The target is a nuclear transport factor 2 family protein from Negativicutes, or possibly one domain of it: MPAVEAAAVQAGATSNREATSVLADKLALKELVDTFSILADEKNGIAQEALFTKDAVVENYSDGKLMTSLTGRENIGKAFDDFLKTQDVVYHINGQQVVDIKGNTATGTSYCYVVLISTQNGRQVKRSGGTRYHDTYVKQDGKWLIKKRMADFVWTEYGDLPLTKQEG

The starting binder is an 85-residue minibinder: MSLKEKHLIEFIEFFEKAIEKLKNGDVTNEEVNNEILKKLSEAFEFLFLAFVDEEDISEEVEELKEKLKEARKEAWDAIDEWLKN

Here is the predicted structure of the unmutated complex.
């Protein structure tokens, strides 16, 4: 009787640790992608470097076409930093995220509504869009990092500041 | 021809056609706002993202980059003229 009861208690404790570890990983992965968006809104692509593995890849798709592929976190950070700093306003709202965690690796799909406002030819131009990320993550030294991000710009539109013909 | 070169050429050709349509008034408000502005934004971002690690690009690619920058400016100028008419 005691040996059976002790084994059941140990199995229960192990199951609680596994559930707690998965919950912690899910929260950390959400914080990872939210921090990416917060740093983007600060126009700080250099700080975004720390969210990626050294050999990370970011692919950007528009209209189903691969437009750009960035390899290496320093290149990713520099490219984003240079681009973000041309904008007047950068604003990301992250939505749903679903992840599949397998030990120290994970994959996920996450959604983001993004607004970019820039000044072009003396006009403020507002671009809005829905982005879907397909990410691969790895945990290194207790920290989750983005190993690969496929950014799909699912739709874009110009809103509240449209170009319209002016009456002469 | 590299993927980068293909995208440069495609952007340039799009803007050359767009400029002609804008100058002739052969364009709708929808085309300007949904197609031409979209391409202007995509090309601008492309110029930053596609060439971040460009230590040794060919003279041909550099010429295409400059041509795209010029085409974008001309497209904006054509939009400004179109808006006045």
């Amino acid at each position: 009787m005691p040996a059976v009861e002790a084994a059941a208690v140990q199995a229960g404790a192990t199951s609680n640790r596994e559930a707690t570890s998965v919950l912690a990983d899910k929260l950390a992965l959400k914080e990872l992608v939210d921090t990416f968006s917060i740093l983007a809104d600060e126009k700080n692509g250099i700080a975004q470097e720390a969210l990626f593995t050294k050999d990370a890849v970011v692919e950007n798709y528009s209209d189903g076409k691969l437009m750009t592929s960035l390899t290496g976190r320093e290149n990713i950070g520099k490219a984003f930093d240079d681009f973000l700093k041309t904008q007047d306003v950068v604003y990301h709202i992250n939505g749903q995220q679903v992840v599949d965690i397998k030990g120290n690796t994970a994959t996920g799909t996450s959604y983001c509504y993004v607004v970019l406002i820039s000044t072009q030819n003396g006009r403020q131009v507002k671009r809005s869009g829905g982005t879907r990320y397909h990410d691969t993550y790895v945990k290194q030294d207790g920290k989750w990092l983005i190993k690969k991000r496929m950014a799909d710009f699912v739709w874009t539109e110009y809103g509240d500041l449209p170009l319209t013909k002016q009456e002469g | 021809m590299s993927l980068k070169e293909k995208h440069l050429i495609e952007f340039i050709e799009f803007f050359e056609k767009a400029i002609e349509k804008l100058k002739n008034g052969d364009v709708t408000n929808e085309e300007v706002n949904n197609e031409i502005l979209k391409k202007l934004s995509e090309a601008f971002e492309f110029l930053f993202l596609a060439f971040v690690d460009e230590e040794d690009i060919s003279e041909e690619v550099e010429e295409l980059k400059e041509k795209l920058k010029e085409a974008r400016k001309e497209a904006w100028d054509a939009i400004d003229e179109w808006l006045k008419n």

The binder's second helix lies across the site, meeting target Ala79, Phe80 and Phe83 at one end and target Arg127 and Tyr158 further along. Its first helix rests on target Leu66 and Met67, and its third reaches target Gln120, Asn121 and Arg123. All structures and effects on binding here are computed, not measured.

What happens if we make I9E+L37V+S41N in the binder? Ile9 has no lasting contact, Leu37 lies against target Tyr158 and Leu163, and both Ser41 and the Leu37 backbone hydrogen-bond to that tyrosine. The candidate is a poorer predicted binder than the start, which we keep. Glu9 stays clear of the target, Val37 loses target Leu163, and Asn41 bonds to target Gln120 instead. Losing both bonds to the tyrosine may matter, but no change is tested alone.

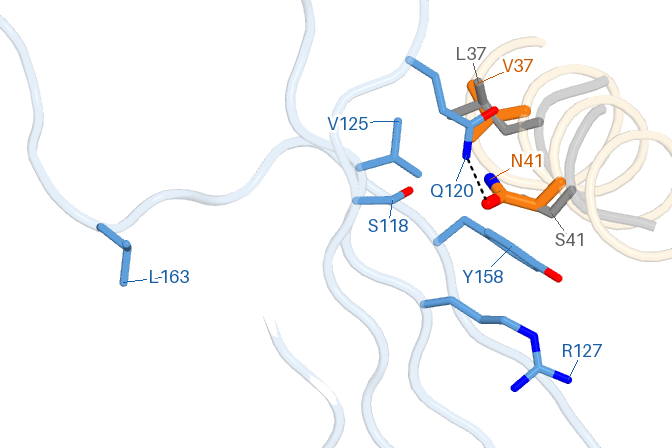
S41N and L37V near target Gln120, Tyr158 and Leu163, with old side chains gray, new ones orange and target residues blue. Dashes in these pictures mark polar contacts in a single prediction; some don't hold up in repeat predictions, and the text doesn't count them.

How about E42I+F46L+A50F? Binder Glu42 hydrogen-bonds to target Ser62, close to the like charge of target Asp63, while Phe46 rests on target Thr68 and Ala50 grazes it. The predicted effect is strongly negative. None of the new side chains makes more than glancing contact, and binder Lys38 loses its salt bridge to target Asp63. Added hydrophobic surface probably offers little without something to pack against.

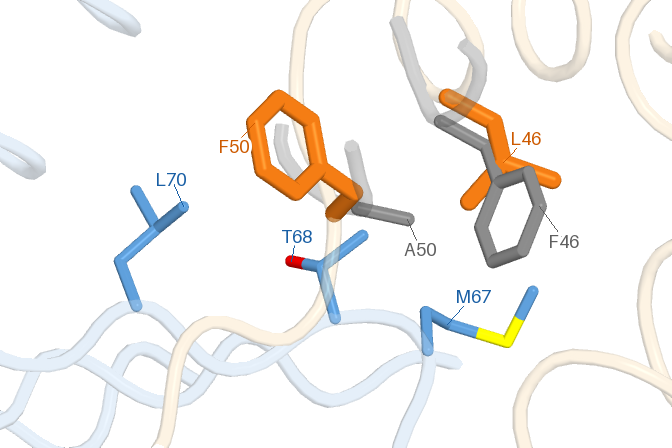
F46L and A50F beside target Met67, Thr68 and Leu70.

Where does L37V+E45W+L49I take us? Binder Leu37 touches target Tyr158 and Leu163, Glu45 meets target Phe83 and pairs with target Arg127, and Leu49 covers target Thr68, Ala79 and Phe80. This set is predicted to diminish binding sharply. Trp45 reaches target Asn60, Thr68, Phe83 and Phe153, Ile49 adds target Leu70, and Val37 shifts to target Val125. The salt bridge is gone and tryptophan may be too bulky, though any of the changes could be responsible.

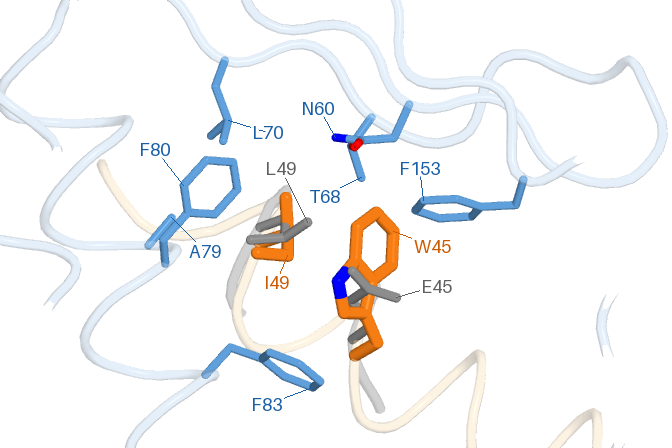
E45W and L49I among target Asn60, Thr68, Leu70, Phe83 and Phe153.

What would you expect from F44H+F48I+L83P? Both binder phenylalanines lean on target Phe83 and Thr86, Phe48 also meets target Asp82, and binder Leu83 touches target Leu163 and Thr164. The candidate is a better predicted binder and becomes the best design so far. His44 keeps its packing and adds a hydrogen bond to target Thr86, Ile48 retains target Asp82 and Phe83, and Pro83 has no steady partner. Binder Ser41 loses its bond to target Tyr158. Smaller, partly polar groups may suit this mixed surface, but the credit belongs to the set.

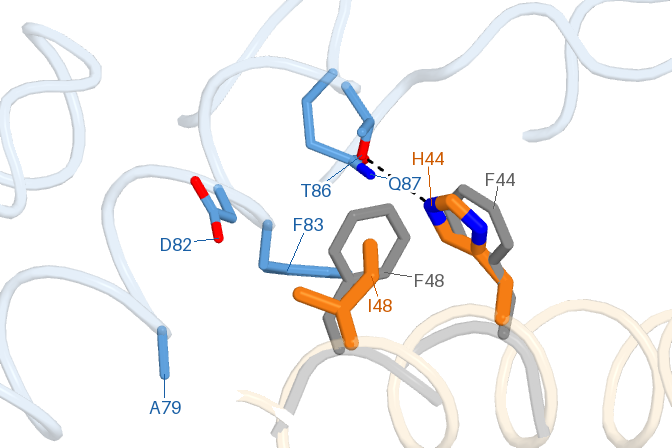
F44H and F48I facing target Asp82, Phe83 and Thr86.

Building on that, what does N33F+L37M+S41E do? Binder Asn33 and Leu37 now only brush the target around Tyr158 to Asp160, and Ser41 sits against the tyrosine. Predicted binding is essentially unchanged, so we leave these out. Phe33 finds no stable contact, Met37 meets target Val125 and Tyr158, and Glu41 touches the same tyrosine without forming a salt bridge.

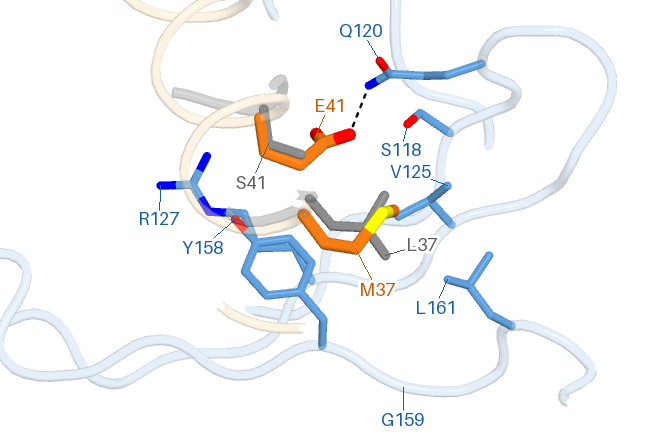
S41E and L37M near target Val125, Arg127 and Tyr158.

And S41R alone, replacing the binder serine beside target Tyr158? It is expected to hurt badly. Arg41 still contacts the tyrosine but also presses against target Arg127, and repulsion between the positive charges is the likely cause.

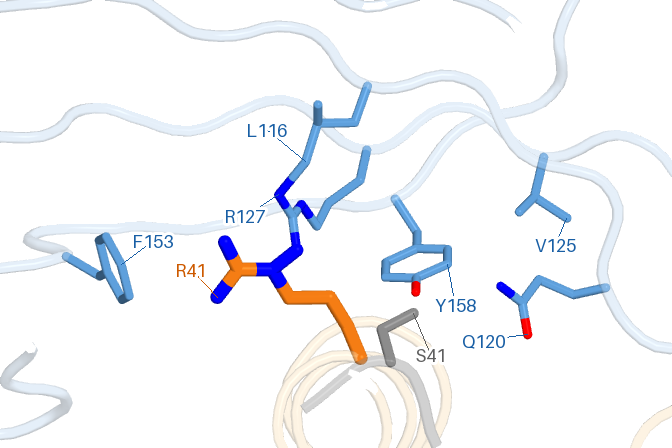
S41R next to target Arg127 and Tyr158.

What follows from E45M, given that binder Glu45 touches target Phe83 and forms a salt bridge with target Arg127? The predicted effect is neutral, and the glutamate stays. Met45 packs against target Phe83 and Phe153, so flexible hydrophobic contact may make up for the lost charge pair.

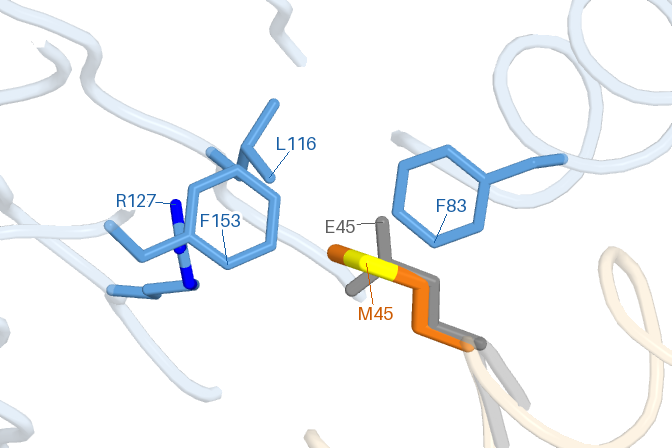
E45M with target Phe83, Arg127 and Phe153.

How does L3K+I9K+W76Y fare? Binder Leu3 rests on target Leu66, Ile9 has no regular partner, and Trp76 spans target Gln120, Asn121, Arg123 and Val125. The combination is predicted to diminish binding. Lys3 hardly reaches its neighbor, Lys9 remains unengaged, and Tyr76 keeps only target Gln120 and Asn121. Thinner packing in both places is a plausible explanation.

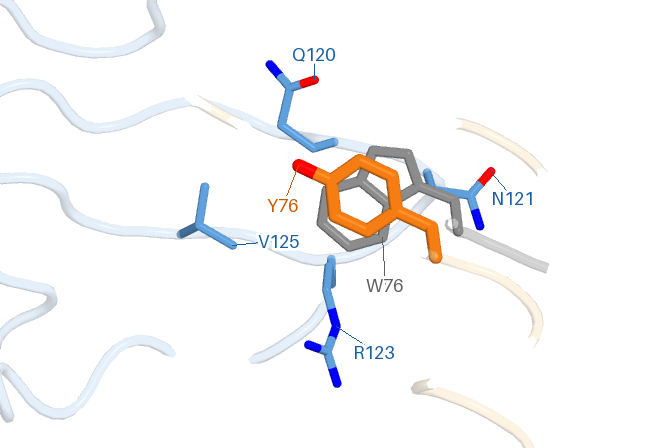
W76Y against target Gln120, Asn121, Arg123 and Val125.

Suppose we make S41D, again replacing the binder serine that touches target Tyr158? This change is predicted to boost binding, and it joins the best design so far. Asp41 hydrogen-bonds to target Gln120 and Tyr158, contacts target Val125 and forms a salt bridge with target Arg127. A short carboxylate seems well placed among these donors. The longer glutamate, tried alongside other changes, makes none of those polar links.

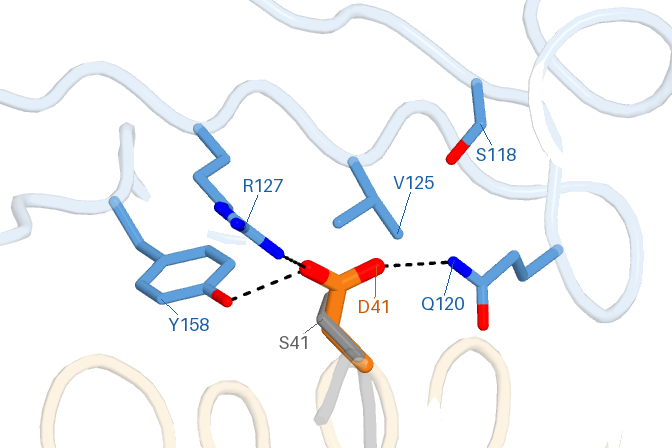
S41D surrounded by target Gln120, Val125, Arg127 and Tyr158.

What of H7N, where binder His7 bonds to the backbone of target Leu66 and lies on target Met67? We see no real predicted difference, and keep histidine. Asn7 preserves both contacts and adds hydrogen bonds to target Lys65 and the target Met67 backbone. The contacts do not explain why these bring no gain.

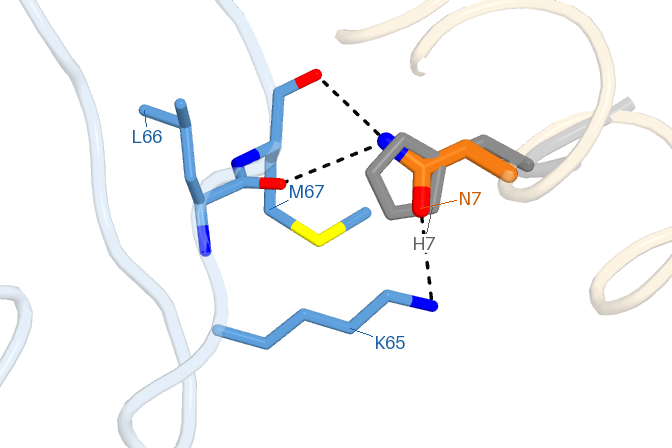
H7N alongside target Lys65, Leu66 and Met67.

What if we try H7N+L37I+E45M? Binder His7 holds target Leu66 and Met67, Glu45 engages target Phe83 and Arg127, and Leu37 now touches target Val125, Tyr158 and Leu161. The candidate is predicted to bind about as well as before and is not adopted. Asn7 bonds to target Lys65 and Met67, Met45 meets target Phe83 and Phe153, and Ile37 keeps only target Val125. Gains and losses may roughly cancel.

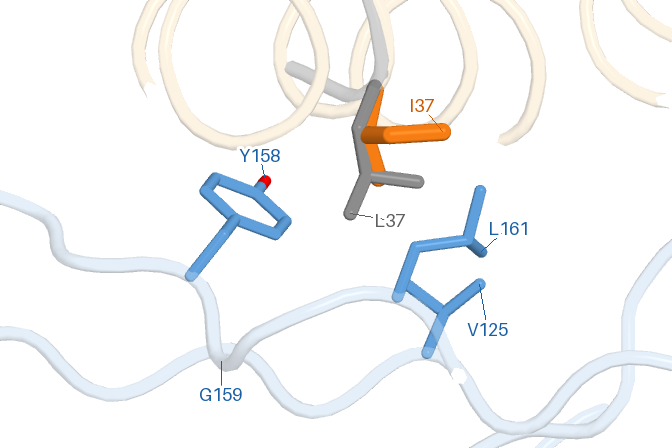
L37I near target Val125, Tyr158 and Leu161.

Does L37I+D56K+P83L shift anything? Binder Leu37 has those same partners, Asp56 sits in a loop without steady contact, and Pro83 skims target Leu163. Predicted binding stays level, so nothing carries forward. Ile37 again touches target Val125, Lys56 remains free, and Leu83 packs on target Leu163, while binder Asn33 trades its bond to target Leu161 for one to target Leu163. This end of the target appears to accept alternative arrangements.

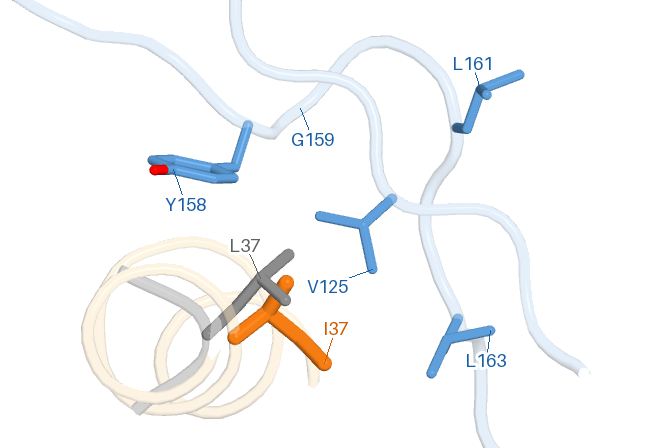
L37I with target Val125, Tyr158, Leu161 and Leu163.

What does D41P do, replacing the binder aspartate linked to target Gln120, Arg127 and Tyr158? The predicted effect is negative. Pro41 merely rests against target Arg127. It offers neither charge nor side-chain hydrogen bonds, which probably explains the loss, and it may also strain the helix.

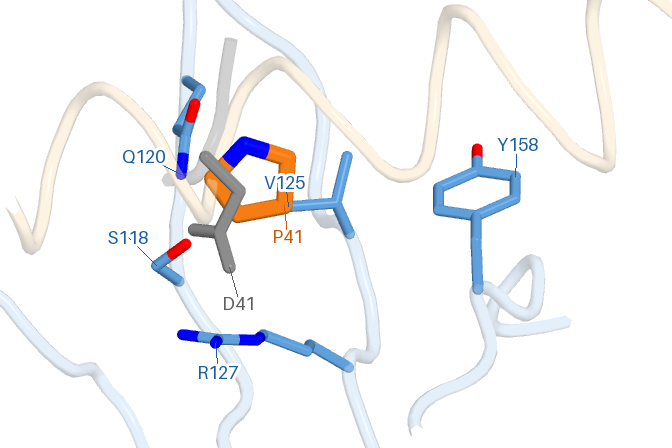
D41P near target Gln120, Arg127 and Tyr158.

Does D56K alone matter, with binder Asp56 lacking a steady target partner? It is expected neither to help nor to hurt, and we keep aspartate. Lys56 has no partner either, so the reversed charge is presumably too remote to count.

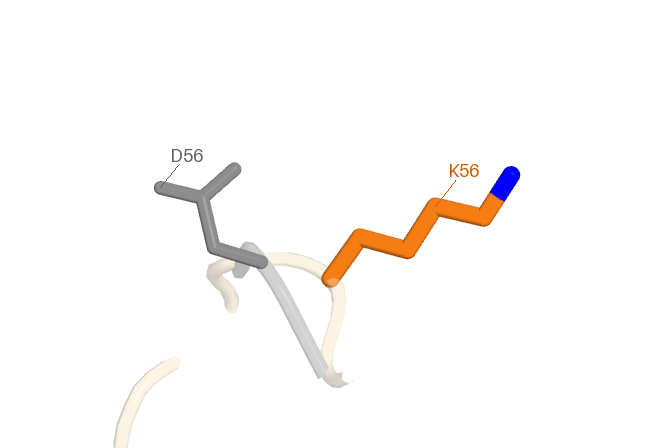
D56K, with no target residue near enough to be drawn.

And L37I by itself, at the binder leucine touching target Val125, Tyr158 and Leu161? The prediction hardly moves, and leucine stays. Ile37 retains target Tyr158 and Leu161, suggesting that either isomer supplies enough hydrophobic contact.

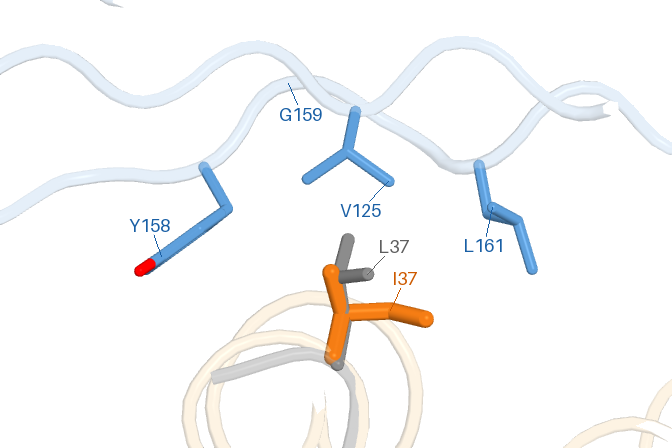
L37I beside target Val125, Tyr158 and Leu161.

How do H7N+E45M+P83L behave together? Binder His7 contacts target Leu66 and Met67, Glu45 contacts target Phe83 and Arg127, and Pro83 brushes target Leu163. The predicted effect is negligible, leaving the best design so far in place. Asn7 bonds to the backbone of both its neighbors, Met45 adds target Phe153, and Leu83 settles on target Leu163. Binder positions 41 and 45 both lose their salt bridges to target Arg127, which the new contacts may offset.

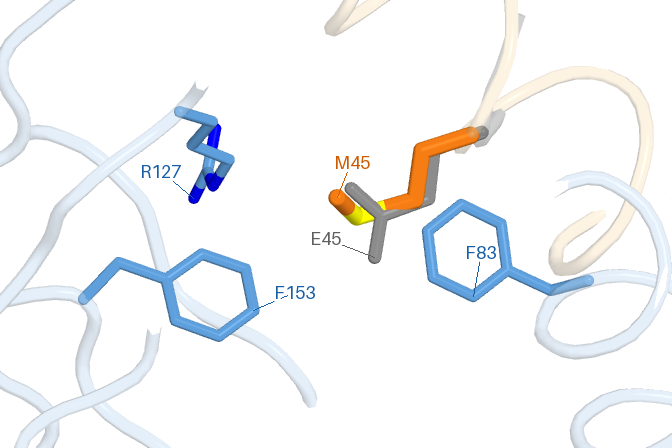
E45M among target Phe83, Arg127 and Phe153.

What comes of L40Y+D41M+A50H? Binder Leu40 grazes target Gln120, Asp41 links target Gln120, Arg127 and Tyr158, and Ala50 only just reaches target Thr68. This candidate is a much poorer predicted binder. Tyr40 packs against target Gln120, Met41 touches target Gln120 and Tyr158 without polar bonds, and His50 makes only faint contact. Losing the aspartate probably contributes, although the other changes may share the blame.

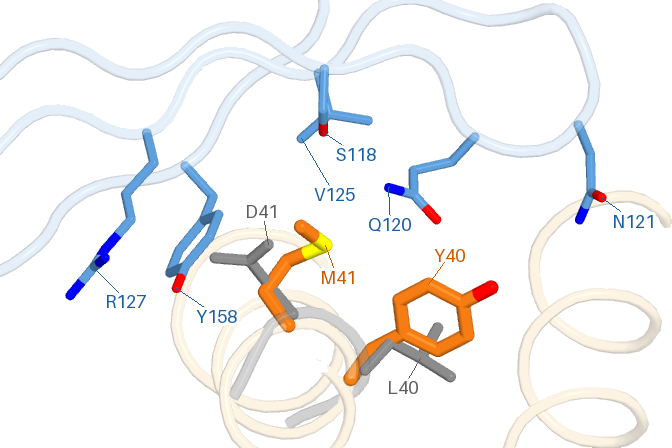
D41M and L40Y near target Gln120, Arg127 and Tyr158.

The best design overall carries S41D+F44H+F48I+L83P. It is a far better predicted binder than the start, with a confidently modelled interface: MSLKEKHLIEFIEFFEKAIEKLKNGDVTNEEVNNEILKKLDEAHEFLILAFVDEEDISEEVEELKEKLKEARKEAWDAIDEWPKN

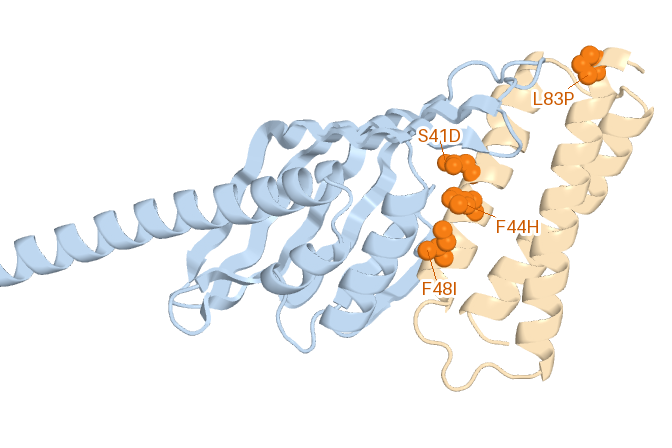
The final complex, with the target pale blue, the binder pale orange and side chains that differ from the start as orange spheres.

So what does this target want? The predictions most clearly favor a short acid at binder position 41, facing target Gln120, Arg127 and Tyr158. They also favor binder His44 and Ile48 over target Phe83, though only as a set with Pro83. Binder position 45 accepts glutamate or methionine, position 37 a medium-sized hydrophobic residue, and position 7 histidine or asparagine to bond with the target backbone. Binder Leu3, Glu42, Phe46, Leu49 and Trp76 look worth keeping, although each is only ever replaced within a group. Above all, the predictions argue against arginine beside target Arg127, against trading binder Asp41 for a nonpolar residue, and against assuming that more bulk or more contacts will mean tighter binding.